Mutations in a nanobody designed against a Streptomyces carrier domain-containing protein

The target is a carrier domain-containing protein from Streptomyces, possibly a single domain of it.

Target sequence: MNPPPKQNQAALAPHLQERLHRLLDREFEWNGTVTEEDDRPLLNLPGVDSLGLLRAMTCIQKEFSVAFSDEELFDLRTVGDLRALLAAKAGSGP

Starting nanobody, numbered sequentially along the chain: DVQLVESGGGLVQPGGSLRLSCAASESIPSSDLMAWYRQGPGEQRELVAVISGGRLNAYADSVKGRFTISRDNAKNMVYLLMSNLRPEDTAVYYCNRLDEEPWGQGTQVTVSS

Predicted complex (target, then binder):
């Protein structure tokens, strides 16, 4: 029997998750209309393309005073991946 | 502060190729996304390509498949290889950290028959 893939993602603190949402909503001009489910691919979010996503990562680094390595950026695929990465860099508590 | 100097521009015929270089005065942290921009005559500056610490890149739709951004961290260089050039690619090209100031002098690319 094969175990399921490990899907453990560190939870991003609620106040940081709200800040991340506001940043993305502003960058992509969603006007509060987008659902950010963890398994949703980042490139499937409205108005997001590869250029825009890399620009947003720069904004996130500045907003949260964090730095992402090349490997970390390379591995990002979903909203959940981004939340987990930010949690690791900026913390998951309160 | 890191100084960035663009070079490699010139006059080229349609269909031609050029490689632009961006020399940094010191190493550029891998967390800094590097970009090429261009500004055509009478136009606003536009983002053309972005590269992360060396593995991720992205391009404006107008240049996809024709331009390749690359980065040599050991030499503190960023490159833009431009192929199959068209007259609309005529512009001054600038290198910078993504969304940062100030701008260098840029390097002129002119595509004309």

All structures and effects on binding described here were computed, and none has been tested by experiment.

The first variant, S52->R in CDR2, left predicted affinity about the same. The serine had hydrogen-bonded to target D70. Arginine formed a salt bridge there, hydrogen-bonded to target Q61 and the F68 backbone, and lay against L73. Binder L56 gained contact with D70, but binder G53 lost its backbone hydrogen bond to it. The extra contacts brought no net benefit, and the starting design remained the incumbent, the best design so far.

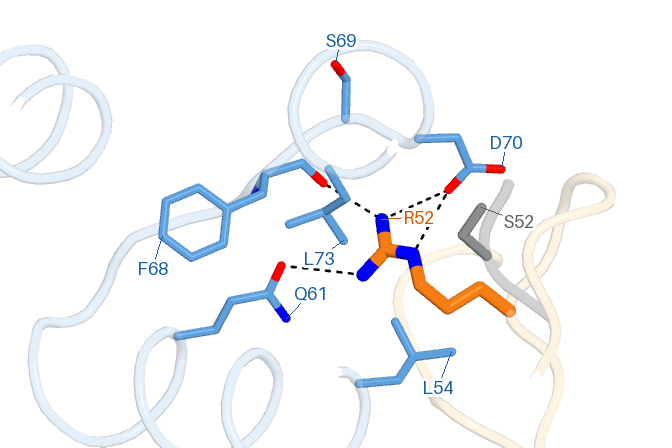
S52->R beside target Q61, F68, D70 and L73, with the old side chain gray, the new one orange and target residues blue. Here and below, any dashes link polar atoms that lie close in one sampled model; the text counts only contacts that most of the models share.

L98->D in CDR3 made the nanobody less likely to bind, by the model. Leucine had rested against target R55 and T58, whereas the aspartate variant could not be placed reliably. An acid might seem suited to the nearby arginine, but the cost of stripping water from its charge may have outweighed any attraction.

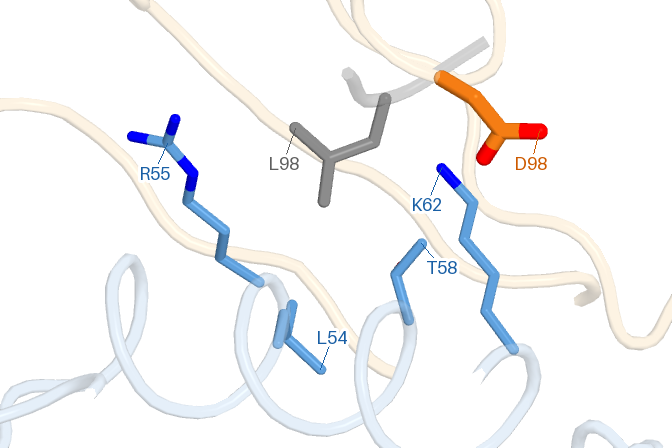
L98->D laid onto the earlier design's pose, near target R55, T58 and K62.

L98->N was predicted to be harmless, though it did not displace the incumbent. Asparagine only grazed target T58, Q61 and K62. Binder L33 shifted from target L54 to M57 and binder Y37 gained a hydrogen bond to target R55, while the G53 bond to D70 and the salt bridge from binder E100 to target K62 disappeared. Position 98 apparently did not require a hydrophobic side chain.

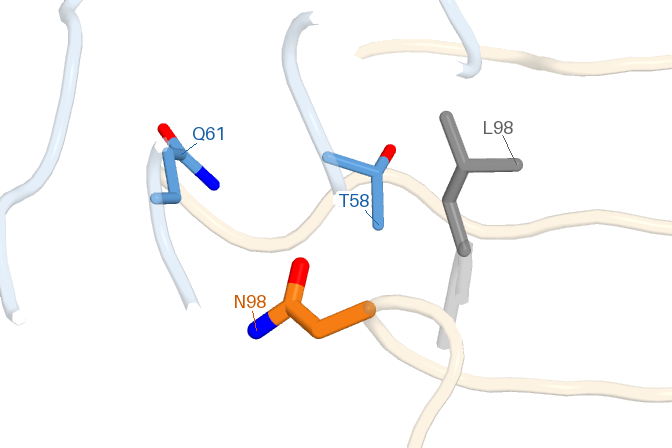
L98->N near target T58 and Q61, with the old binder laid onto the new pose.

With L33->N+G54->D, predicted affinity was far lower, and no dependable complex emerged. In the incumbent, L33 of CDR1 touched target L54, and the backbone of G54 in CDR2 hydrogen-bonded to target D70. A polar group facing leucine and an acid beside an aspartate are both plausible liabilities, but their effects could not be separated.

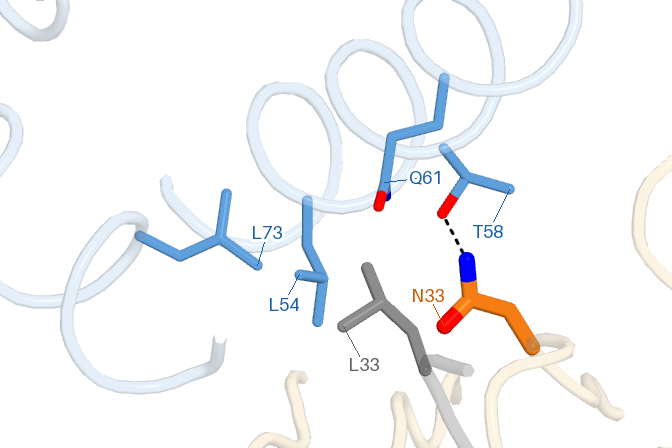
L33->N with target L54, T58, Q61 and L73.

The modelled interaction got weaker with L98->W. Tryptophan kept the leucine's contacts with target R55 and T58 and extended to K62, while binder G53 lost its bond to D70. The contacts do not clearly explain the decline, though the bulky ring may have fitted awkwardly against the helix.

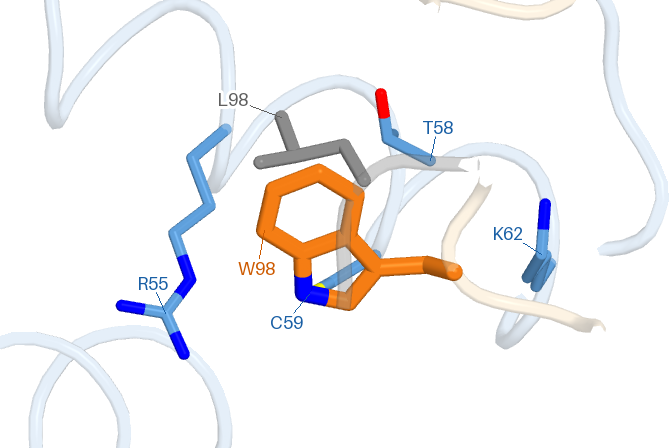
L98->W near target R55, T58, C59 and K62, with the old binder laid onto the new pose.

V50->W in CDR2 was predicted to be very harmful. Valine had sat against target L54, and with tryptophan the model found no convincing arrangement of the two proteins. This hydrophobic spot probably had too little room for so large a ring.

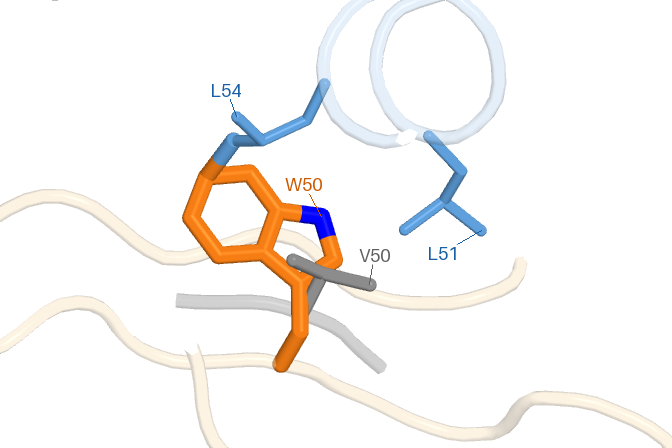
V50->W facing target L51 and L54.

A58->G+L98->F left the nanobody much less likely to bind, by the model, and its placement was uncertain. Glycine removed the CDR2 methyl group that had met target S50 and L51, while phenylalanine put another aromatic ring where leucine had met target R55 and T58. Either could have been responsible.

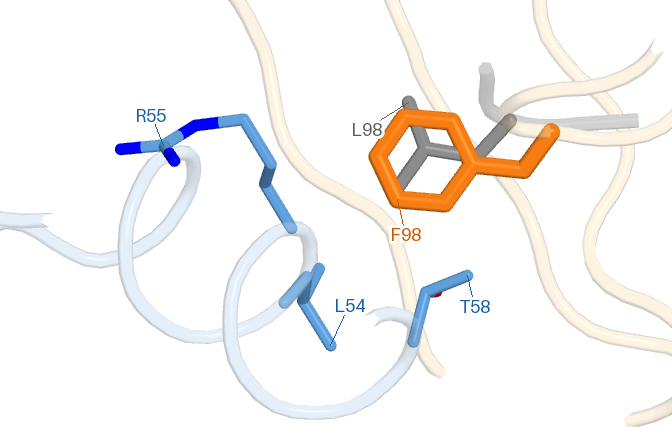
L98->F with target L54, R55 and T58.

Predicted affinity was higher with L98->P, which became the incumbent. Proline touched target R55 and T58, as leucine had. Binder L56 gained contact with target D70, G53 lost its bond there, and binder D99 came close to the like-charged target E27. These shifts do not obviously account for the gain. Proline may instead have held CDR3 in a suitable shape while keeping the side chain compact.

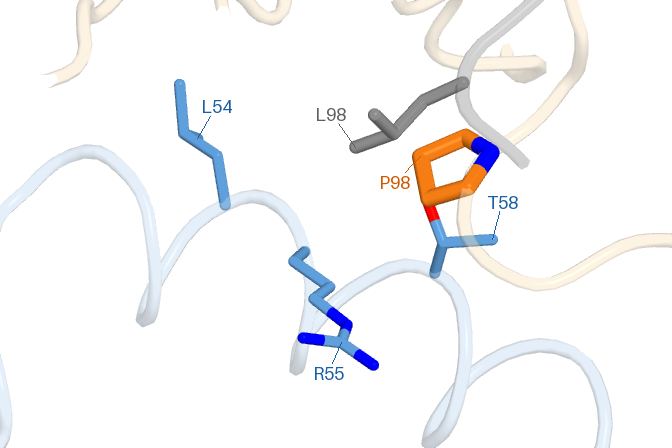
L98->P with target L54, R55 and T58.

Binder R55->K in CDR2 made no appreciable difference to the modelled interaction and was not retained. In the starting design this arginine had formed a salt bridge with target E71, but in the incumbent it only hydrogen-bonded to D70 through its backbone. Lysine preserved both that bond and the positive charge.

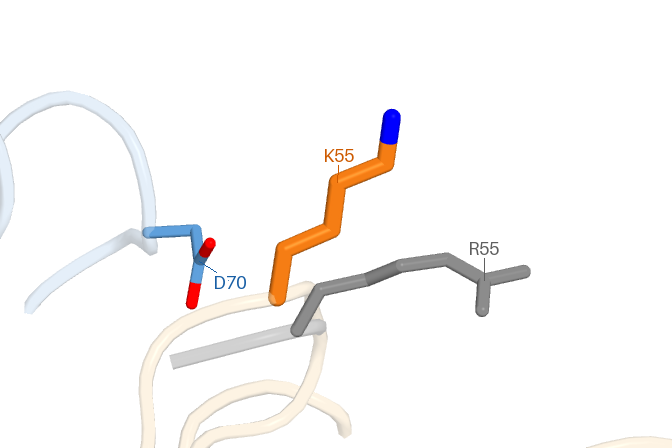
Binder R55->K beside target D70.

L33->P+S52->D sharply lowered predicted affinity and gave no trustworthy structure of the complex. The replaced leucine had contacted target L54, and the serine had hydrogen-bonded to target D70. Proline may have distorted CDR1, and aspartate may have been repelled by D70, but neither was tested alone.

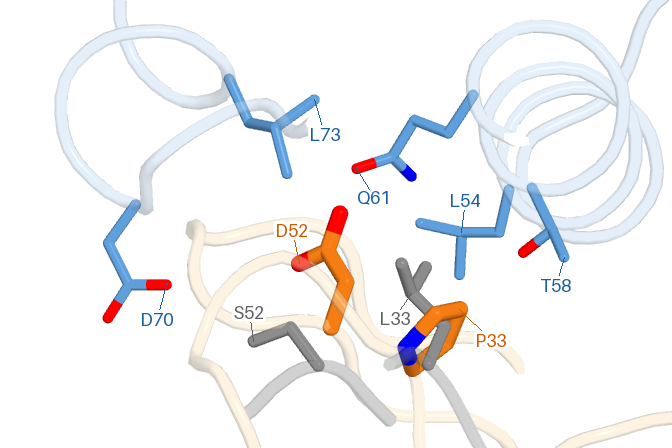
L33->P+S52->D with target L54, T58, Q61, D70 and L73.

The variant S31->Y+L56->M was predicted to be harmful. In CDR1, tyrosine kept the backbone hydrogen bond to target Q61 and added contact with A67. In CDR2, methionine touched only target F74, where leucine had also reached D70 and L73. That reduced coverage is a possible cause, although the tyrosine cannot be excluded.

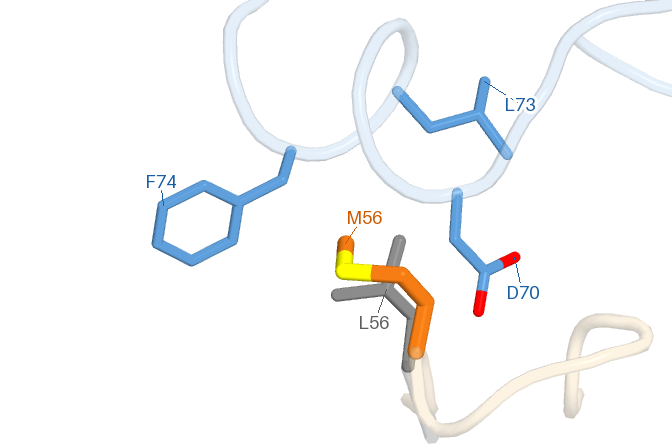
L56->M near target D70, L73 and F74.

N57->D+D99->E left predicted affinity essentially unchanged, so the incumbent stayed. Position 57 in CDR2 only skimmed target L54 with either residue. In CDR3, glutamate lay against target R55 and C59, giving up the aspartate's salt bridge to R55 but also its closeness to E27, changes that may have offset each other. Binder G53 regained its bond to D70, while L56 lost contact there.

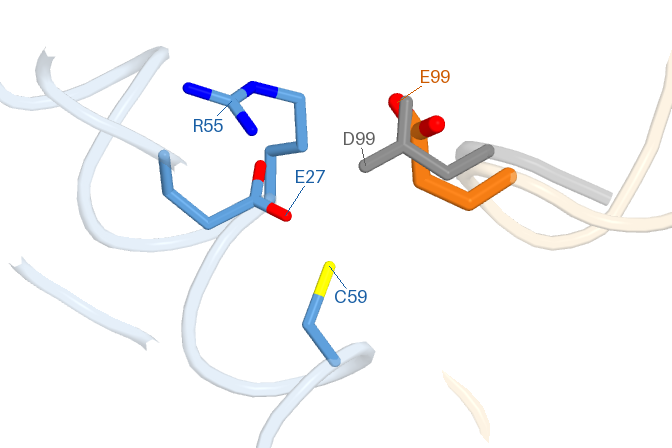
D99->E among target E27, R55 and C59.

The modelled interaction became much weaker with L33->V+R55->N. The shorter valine touched target T58 instead of L54. Asparagine at binder position 55 kept the backbone bond to target D70 but removed a positive charge near that acidic stretch. Lost hydrophobic contact, lost charge or both could explain the drop.

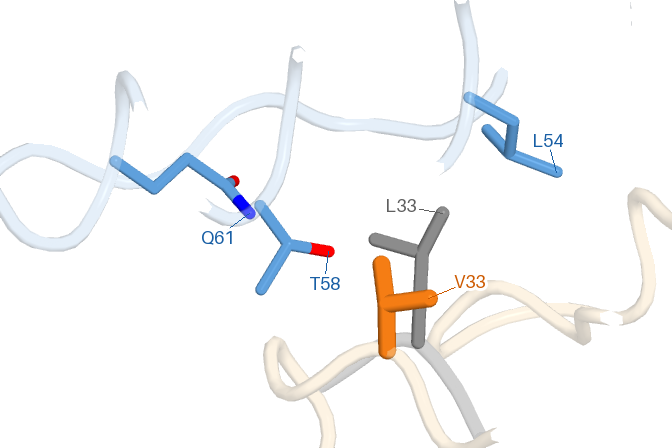
L33->V with target L54, T58 and Q61.

By the model, L56->G+N57->D was far less likely to bind, and the complex was poorly defined. Glycine removed the side chain that had covered target D70, L73 and F74. Since N57->D, at the margin of target L54, had been tolerated in an earlier pair, the missing leucine was the likelier cause.

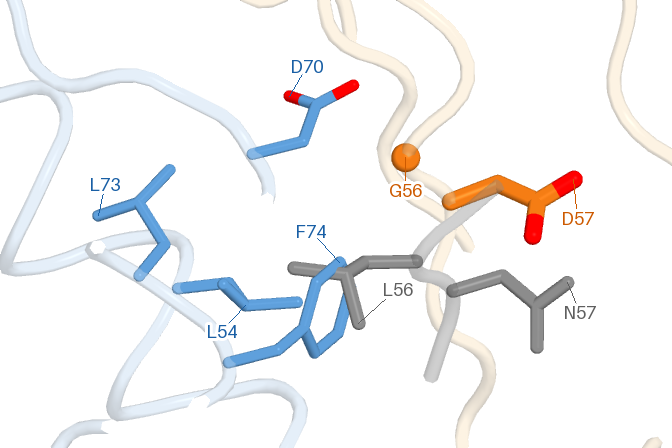
L56->G+N57->D with target L54, D70, L73 and F74.

L33->F+N57->A was predicted to be helpful, and both mutations joined P98 in the incumbent. Phenylalanine kept the contact with target L54 and spread across M57, Q61 and L73, while alanine remained as peripheral as asparagine had been. A backbone bond to target D70 passed from binder G54 to L56, whose side chain lost contact with D70. The ring plausibly filled a largely hydrophobic patch, although its contribution was not isolated.

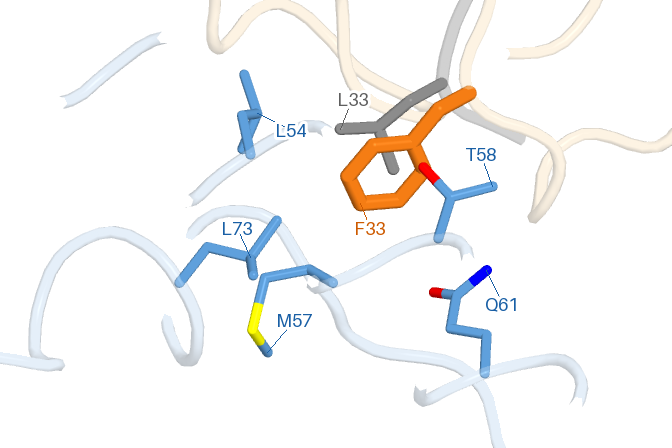
L33->F with target L54, M57, T58, Q61 and L73.

S52->Y brought a large fall in predicted affinity. Tyrosine replaced the serine's hydrogen bond to target D70 with bonds to Q61 and the F68 backbone, and pressed against F68, S69, D70 and L73. Binder R55 and L56 both lost their backbone bonds to D70, while binder D99 moved away from target E27. Arginine had been tolerated here in the starting design, so size alone seems an insufficient explanation. The rigid ring may have pushed CDR2 off D70 without offering a salt bridge in return.

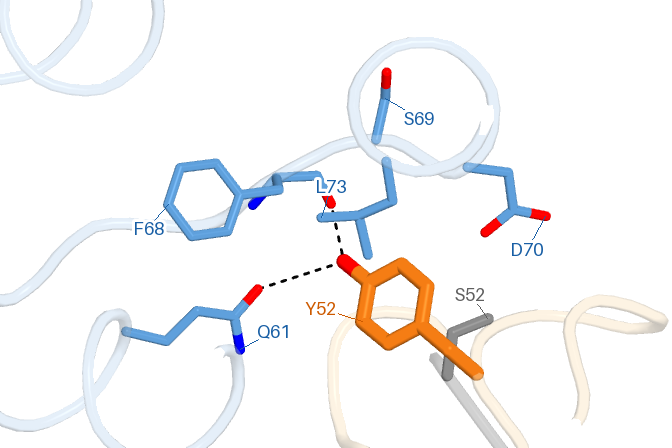
S52->Y with target Q61, F68, S69, D70 and L73.

For F33->L+L56->R, the modelled interaction was far weaker. Leucine at position 33 retained only target L73 from the ring's patch. Arginine touched target F74 and formed a salt bridge with D75, but gave up the L73 contact and the backbone bond to D70. Binder S52 gained contact with F74 and G54 bonded to D70, yet binder S31, R55 and D99 lost their polar links to target Q61, D70 and R55, respectively. The new salt bridge apparently could not make up for the combined losses.

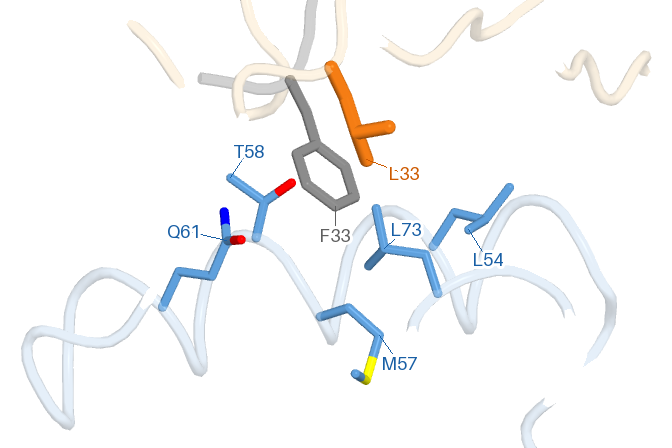
F33->L with target L54, M57, T58, Q61 and L73.

G54->Q+L56->I raised predicted affinity and became the incumbent. Glycine had hardly met target D70, whereas glutamine lay against it and hydrogen-bonded to it through the backbone. Isoleucine kept the leucine's backbone bond to D70 and exchanged contact with target L73 for D70 and F74. Together they seem to have seated CDR2 more closely around D70, though neither can be credited separately.

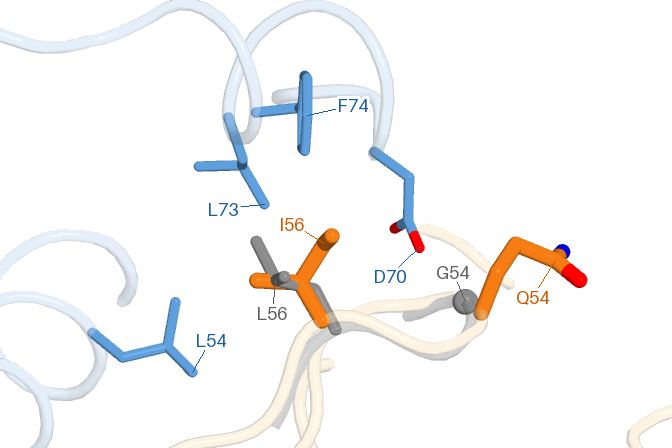
G54->Q+L56->I with target L54, D70, L73 and F74.

That variant was the best overall, carrying L33->F+G54->Q+L56->I+N57->A+L98->P. Its predicted affinity was far higher than the starting design's, and its interface was modelled with confidence.

Final sequence: DVQLVESGGGLVQPGGSLRLSCAASESIPSSDFMAWYRQGPGEQRELVAVISGQRIAAYADSVKGRFTISRDNAKNMVYLLMSNLRPEDTAVYYCNRPDEEPWGQGTQVTVSS

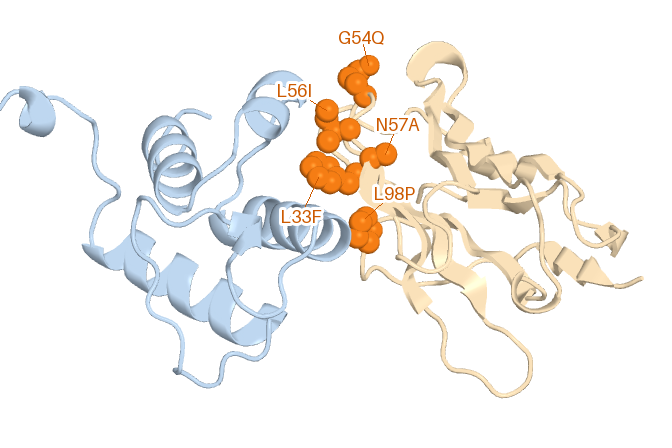
The final complex, with the target pale blue, the binder pale orange and side chains that differ from the start as orange spheres.

The predictions favored hydrophobic coverage of the target's helical face, with side chains sized to each spot. Binder F33 spanned target L54, M57, T58, Q61 and L73, and I56 met F74. The smaller V50 and A58 sat against target L51 and L54, with framework L47 alongside L51 and R55. Target D70 was the polar anchor, hydrogen-bonded by binder S52 and the backbones of Q54, R55 and I56, while the S31 backbone held target Q61. In CDR3, the model preferred compact proline at position 98, followed by acidic D99 and E100 opposite target R55 and K62.

The predictions argued against tryptophan at binder position 50, tyrosine at 52, and aspartate or tryptophan at 98. On the weaker evidence of paired mutations, they also discouraged smaller or polar residues at 33, acids at 52 or 54 beside target D70, and glycine, methionine or arginine at 56. Added contacts alone did not reliably raise predicted affinity, so the designs to favor are those that cover the hydrophobic face while keeping CDR2 bonded to D70.